The target was 5-formyltetrahydrofolate cyclo-ligase from Acidaminococcaceae.

Target sequence: METRSLTEEKHRIRCELKETAAVFSGSYVSEASSAVCEKVLQSGEFREASVIFGYLSFRNEISVDAVLEEALRLGKIVAVPWIVSRTEMKAARLETLENLPTDRYGIRTTPEPVALVKPETIDLILVPGAGFSARGHRMGRGAGFYDRFLAHAGGFRLGISCDRFLREEIPVDEYDQPVEALVTETKFIYCKGV

Starting minibinder: MAEEARAYYRLLKARADEWGPEDQKTIAFALRFLHGIARNPGHLGALIRKNPKEADKAVERFRSAGLDDLVEFLLRAYRYFESQ

Structure prediction before any mutation:
Amino acid sequence: METRSLTEEKHRIRCELKETAAVFSGSYVSEASSAVCEKVLQSGEFREASVIFGYLSFRNEISVDAVLEEALRLGKIVAVPWIVSRTEMKAARLETLENLPTDRYGIRTTPEPVALVKPETIDLILVPGAGFSARGHRMGRGAGFYDRFLAHAGGFRLGISCDRFLREEIPVDEYDQPVEALVTETKFIYCKGV
Amino acid sequence: MAEEARAYYRLLKARADEWGPEDQKTIAFALRFLHGIARNPGHLGALIRKNPKEADKAVERFRSAGLDDLVEFLLRAYRYFESQ
Repeated sequence: METRSLTEEKHRIRCELKETAAVFSGSYVSEASSAVCEKVLQSGEFREASVIFGYLSFRNEISVDAVLEEALRLGKIVAVPWIVSRTEMKAARLETLENLPTDRYGIRTTPEPVALVKPETIDLILVPGAGFSARGHRMGRGAGFYDRFLAHAGGFRLGISCDRFLREEIPVDEYDQPVEALVTETKFIYCKGV
Repeated sequence: MAEEARAYYRLLKARADEWGPEDQKTIAFALRFLHGIARNPGHLGALIRKNPKEADKAVERFRSAGLDDLVEFLLRAYRYFESQ
């Protein structure tokens, strides 16, 4: 029996989770997104946050649009990823979800000019991922943008997931950044870190 | 402990313009730690263990800023959560 490297193990798990996501129906993603957003909107973390870092979901990702729309309605500052380089993303302020431009991959993005938000001042971070454990370990989609960003960002880290992406264990190393809580269509879990 | 942590969280946010770029990681750590006392205390031992330099720098930085009550609070909280 061969022992897999951490990289090979992560790749294997990402492939498994990608296959799981590929069979999601549009109605499942829509319903799960609504349930997740409702739980976030009911949380003290959302209520108390003045500056929220979210994301603009792509394809089968759980959407947090309803959270971002309510945050804007309440006068909170909303920021989303702005990809600066192959390895870096920054927090760009978003003032509306209406009529957003898309990048070359069809993903919604911020309009120019870009207004930056200091990452250390963020109160709540909505963290997407390919997989999560109840201990707060997460696996991203492979590029490491969130791990590098989270290392310099303040605020409460709320993993946004679905029940099918919860795993008993997620392989991590010293550079992988955990989350403090998870939300799925059925659960809101405060993670016990290790 | 949670009410104090919320007050210090708000204090640090209100004074955001006083922190320079060199303080970014330290302030990020402190805000996460203070927020966690109120919202997710179970992970704080791990947070300190994984960020020992930032934990120490927070005490040093806030002492230099004259925030002695915050320094005392952090040292007390570090002892408590490291023992958990």

All structures and binding effects here, however plausible, were computed rather than measured.

The first mutant, R32->H, was predicted to diminish binding. In the starting design, R32 on binder helix 2 formed a salt bridge with target E180 and lay against target G154 and R157, despite the latter's like charge. The mutant could not be placed reliably, perhaps because histidine is too short and too weakly basic to keep that bridge. The starting design remained the incumbent.

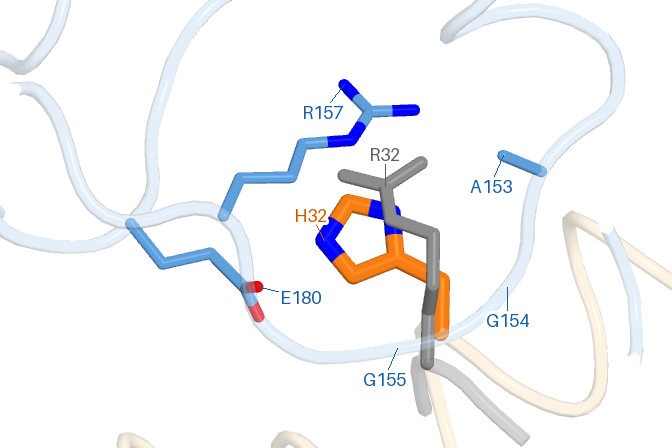
R32->H, with the old side chain in gray, the new one in orange, and target residues including G154, R157 and E180 in blue. Here and below, any dashes link polar atoms that lie close in one sampled model; a bond that most other predictions lack is treated as absent in the text.

With Q24->N + R39->F, computed binding went down sharply. On helix 2, Q24 had hydrogen bonded to target E120 and touched H152, while R39 had paired with target E45 and rested on G44 and F156. No trustworthy complex emerged. Either the shorter amide or the lost charge could have been responsible, and neither substitution was kept.

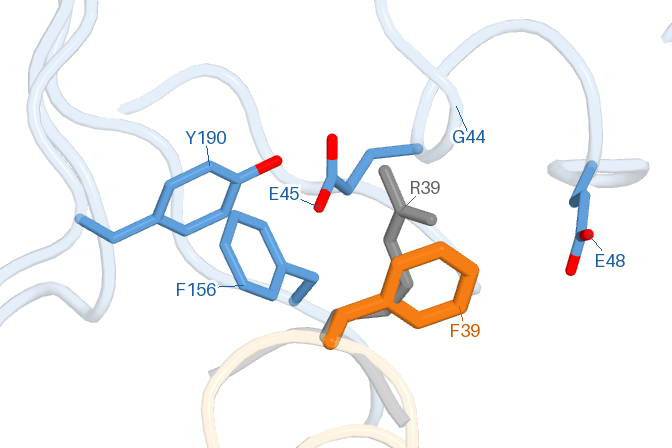
R39->F beside target G44, E45, E48 and F156.

R39->H alone left computed binding about where it was. The histidine traded arginine's salt bridge with target E45 for hydrogen bonds to both E45 and E48, apparently an even exchange. This acidic patch therefore did not seem to require arginine. The incumbent stayed.

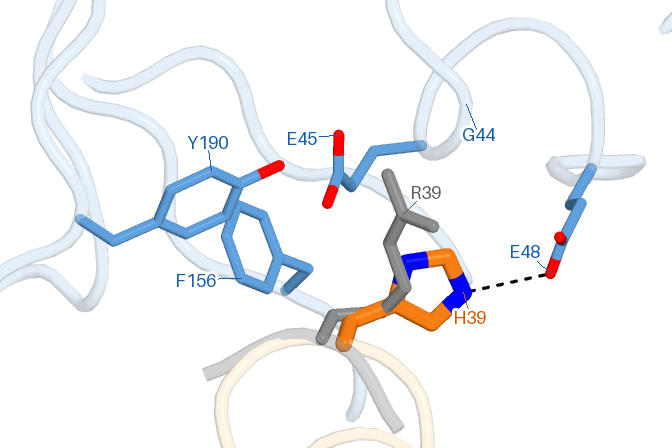
R39->H with target E45, E48 and F156.

N40->D was computed to be strongly unfavorable. From the loop after binder helix 2, N40 had hydrogen bonded to the backbone of target E180 and C191 and leaned on Y190. The mutant's placement was uncertain, but chemistry suggested a cause: aspartate has nearly the same shape, yet it lacks the amide's hydrogen bond donor and would bring negative charge near target E180.

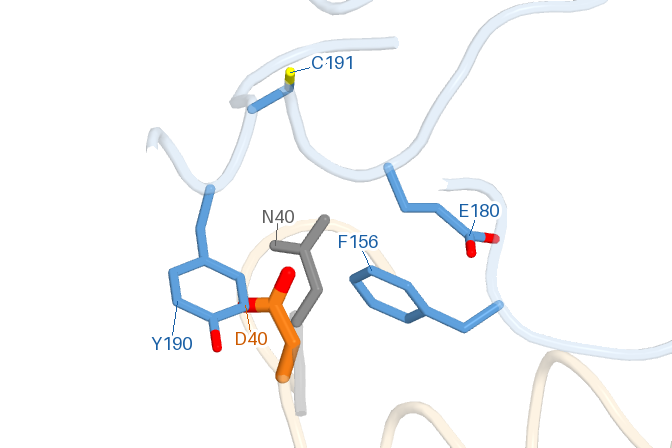
N40->D among target F156, E180, Y190 and C191.

Computed binding went down for H35->R + L47->T, which had no dependable docking geometry. H35 on helix 2 had sat against target F156, whereas L47 on helix 3 had made no consistent target contact. Arginine may have fitted the aromatic surface poorly, or threonine may have weakened the binder's own fold. The pair could not distinguish these possibilities.

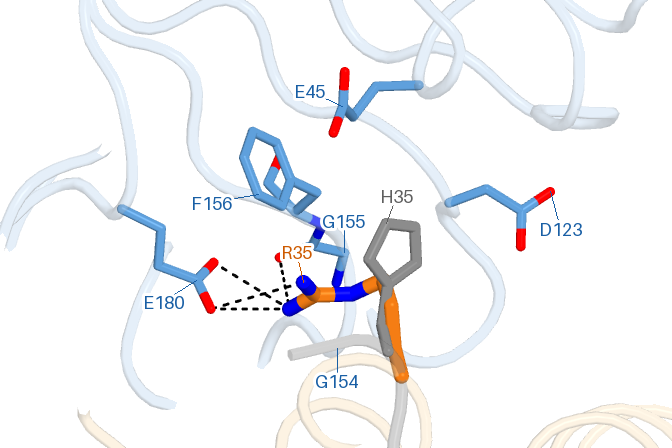
H35->R near target D123, G155 and F156.

Q24->S + R39->H was predicted to boost binding and became the incumbent. S24 gave up the hydrogen bond to target E120 for one to H152, and binder H39 again bonded to target E45 and E48. Binder A28 also gained contact with target H152, and binder L31 with target E120 and G154. Since R39->H alone had been neutral, the serine made the difference in this background, possibly by letting helix 2 settle closer.

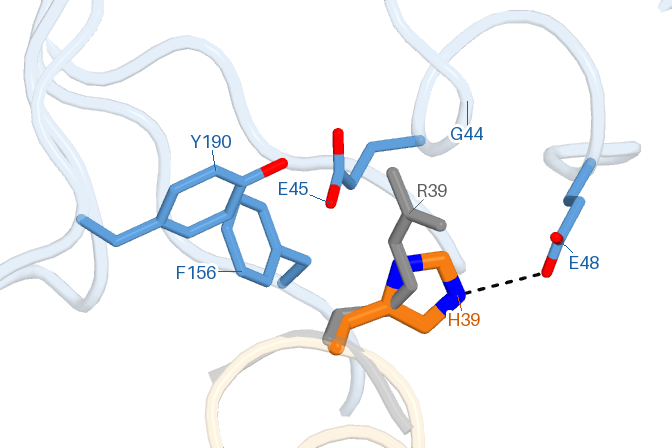
R39->H in the double mutant, with target G44, E45, E48 and F156.

K25->A + H39->R was computed to be unfavorable against the new incumbent. Trimming K25 on helix 2 removed most of its contact with target A151 and H152. R39 recovered the salt bridge to target E45 but lacked histidine's hydrogen bonds, and binder L31 came away from target E120 and G154. Lost packing was a plausible cause, though neither substitution was tested separately in this background.

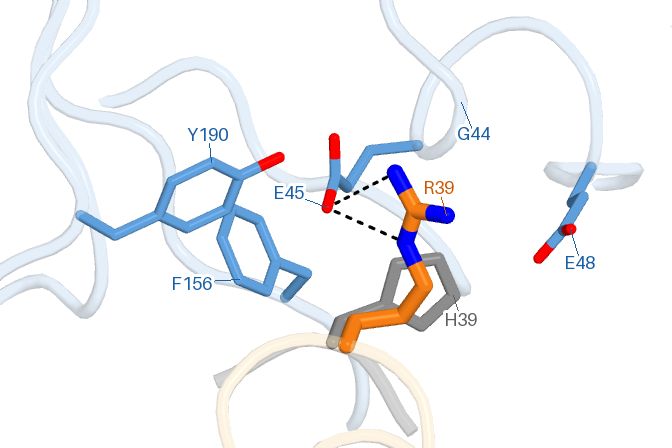
H39->R alongside target G44, E45 and E48.

A28->N sent computed binding steeply down. This helix 2 alanine had nestled against target H152 and A153, and with asparagine no convincing bound arrangement was found. Most likely the spot had room for a methyl group but not for a larger, polar amide.

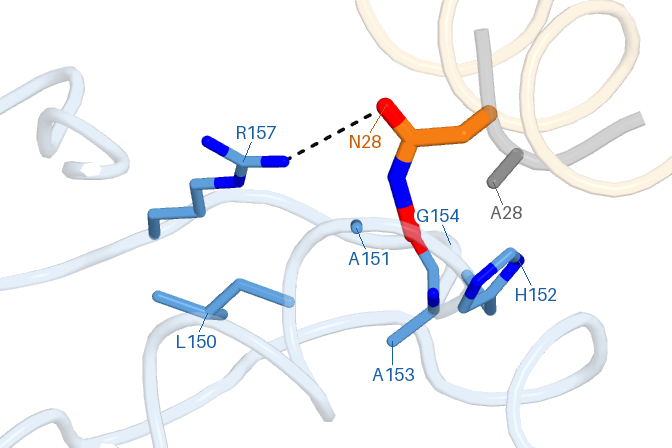
A28->N facing target H152, A153 and G154.

Computed binding went up with H43->Y, which was carried forward. In the incumbent, H43 on helix 3 had touched target E180 and V194. Tyrosine kept the E180 contact and lay along target K192 and G193 instead of V194, while binder H39 picked up target F156. The larger ring seemed to cover the target's C-terminal loop better.

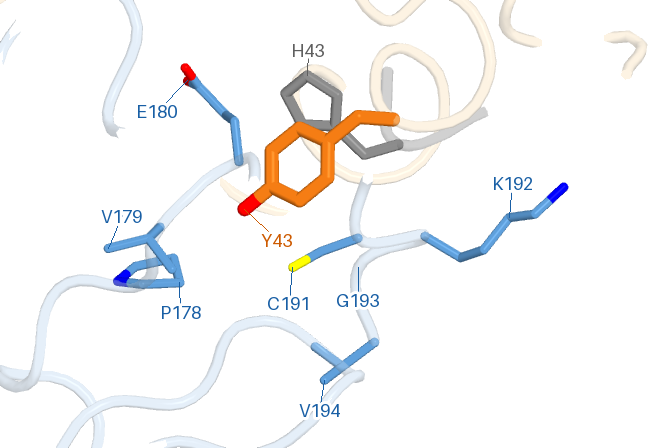
H43->Y with target E180, K192, G193 and V194.

S24->N + R32->K was predicted to diminish binding greatly, and its position on the target was unresolved. The substitutions altered both the serine that bonded to target H152 and the arginine that bridged to target E180. Lysine keeps the charge but not arginine's reach or flat, branched end. Still, N24 had now appeared in two poor double mutants, so the lysine could not be singled out.

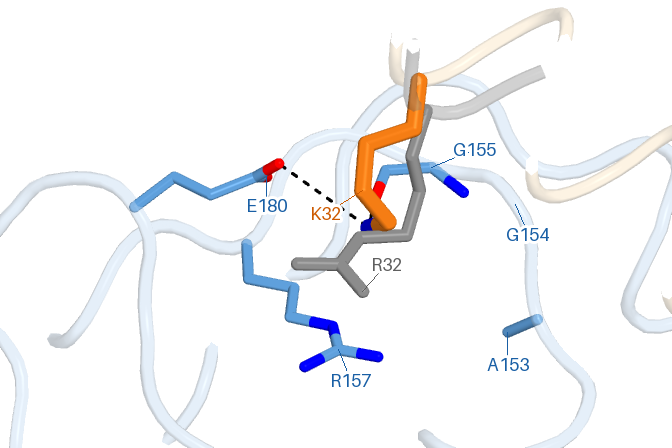
R32->K next to target G154, R157 and E180.

D17->T + L31->F made no real difference to computed binding and was not kept. Position 17 on helix 1 only grazed target K118 with either side chain. On helix 2, F31 held on to target E120 but lost G154, while binder W19 gained a backbone hydrogen bond to target K118. These small changes may have cancelled out.

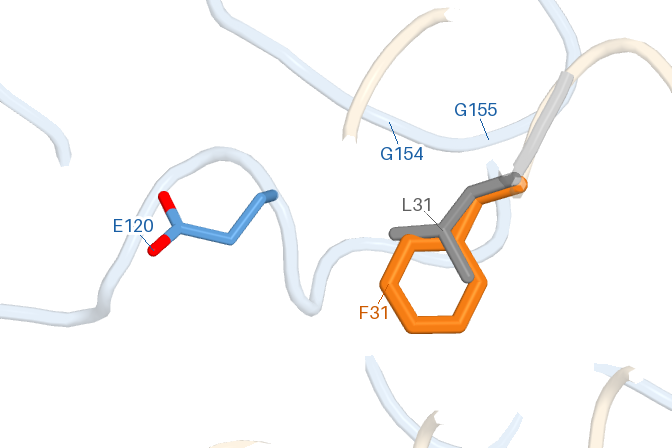
L31->F by target E120, G154 and G155.

R32->E + K50->H was computed to be highly unfavorable, with no credible binding mode. Glutamate put a negative charge where R32 had paired with target E180, so repulsion was a reasonable suspect, even with target R157 nearby. K50 on helix 3 had touched target V194, however, and its replacement may also have mattered.

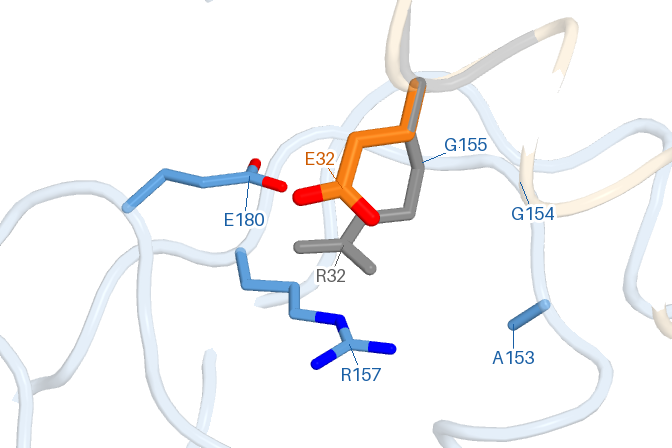
R32->E, with the mutant overlaid on the incumbent's pose, near target G154, R157 and E180.

For K50->R, predicted binding was essentially unchanged, and the incumbent stood. The arginine left target V194 to lie on P178 and hydrogen bond to the backbone of D176. Binder W19 and A28 gained contacts with target K118 and E120, respectively. In apparent compensation, binder L31 lost target E120 and G154, and binder H39 lost target F156.

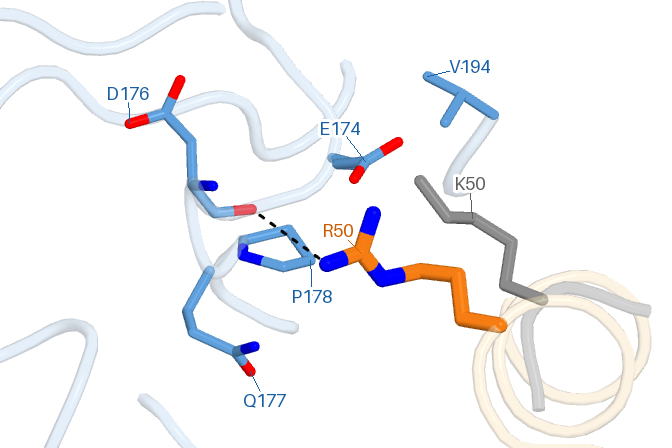
K50->R amid target D176, P178 and V194.

Y9->I was predicted to boost binding greatly, making this mutant the incumbent. Y9 on helix 1 had pressed against target D123 and hydrogen bonded to it, whereas isoleucine hardly reached it. Binder H35 now packed against target D123 and G155, and binder R32 against target E180. Hydrogen bonds were lost from binder H39 to target E45 and E48, and from the binder's A16 backbone to target K118. Removing the bulky ring may have let helix 2 seat better, but the contacts did not explain so large a gain.

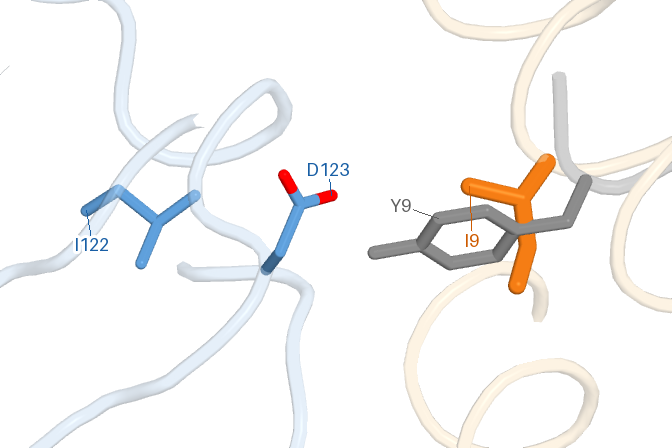
Y9->I opposite target I122 and D123.

With R6->P, computed binding went far down. R6 on helix 1 had formed a salt bridge with target E48, and proline made no lasting contact. The binder shifted, separating its K25, H39 and Y43 from target A151, E48 and C191, respectively. Proline both removes the charge and tends to disrupt helices, and either effect could have contributed.

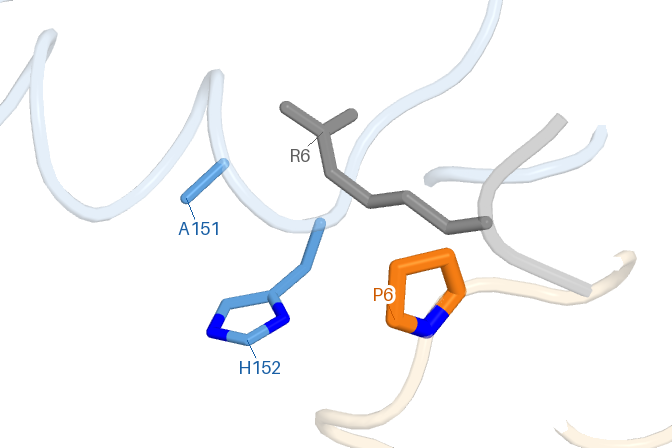
R6->P, with the previous binder overlaid on the mutant's pose and target A151 and H152 drawn.

The best design overall carried Y9->I + Q24->S + R39->H + H43->Y. Its interface was modelled with confidence, and its predicted binding was far better than that of the starting design.

Final sequence: MAEEARAYIRLLKARADEWGPEDSKTIAFALRFLHGIAHNPGYLGALIRKNPKEADKAVERFRSAGLDDLVEFLLRAYRYFESQ

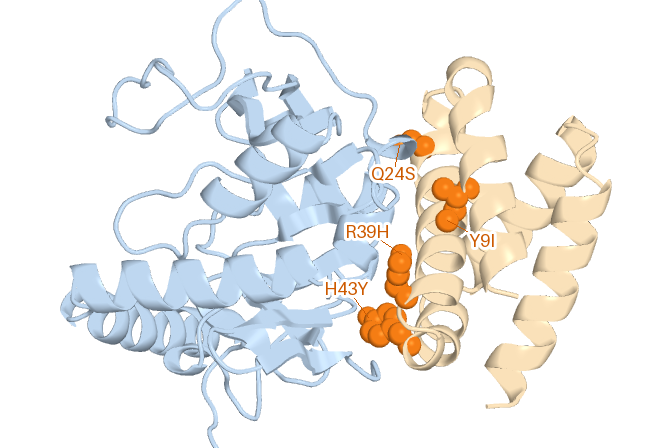
The final complex, with the target in pale blue, the binder in pale orange, and side chains that differ from the start as orange spheres.

Taken together, the predictions favored an interface carried by binder helix 2 and the following loop. They preferred arginine at 32 for target E180, asparagine at 40 for the backbone of target E180 and C191, and small residues, serine at 24 and alanine at 28, against target H152. Binder K25 and H35 supplied packing, though they were changed only in double mutants. Position 39 accepted histidine or arginine beside target E45. On the flanking helices, the predictions favored arginine at 6 for target E48, isoleucine over tyrosine at 9 near target D123, and tyrosine at 43 along the target's C-terminal loop. Binder K13 bridged to target D123 but was never varied, while positions 17, 31 and 50 tolerated some change.

The predictions argued against a larger polar residue at 28, an acid at 40, proline at 6 and, with less certainty about the paired substitutions, any tested replacement of R32. Extra hydrogen bonds alone were a poor guide, and a close fit of helix 2 appeared to matter more.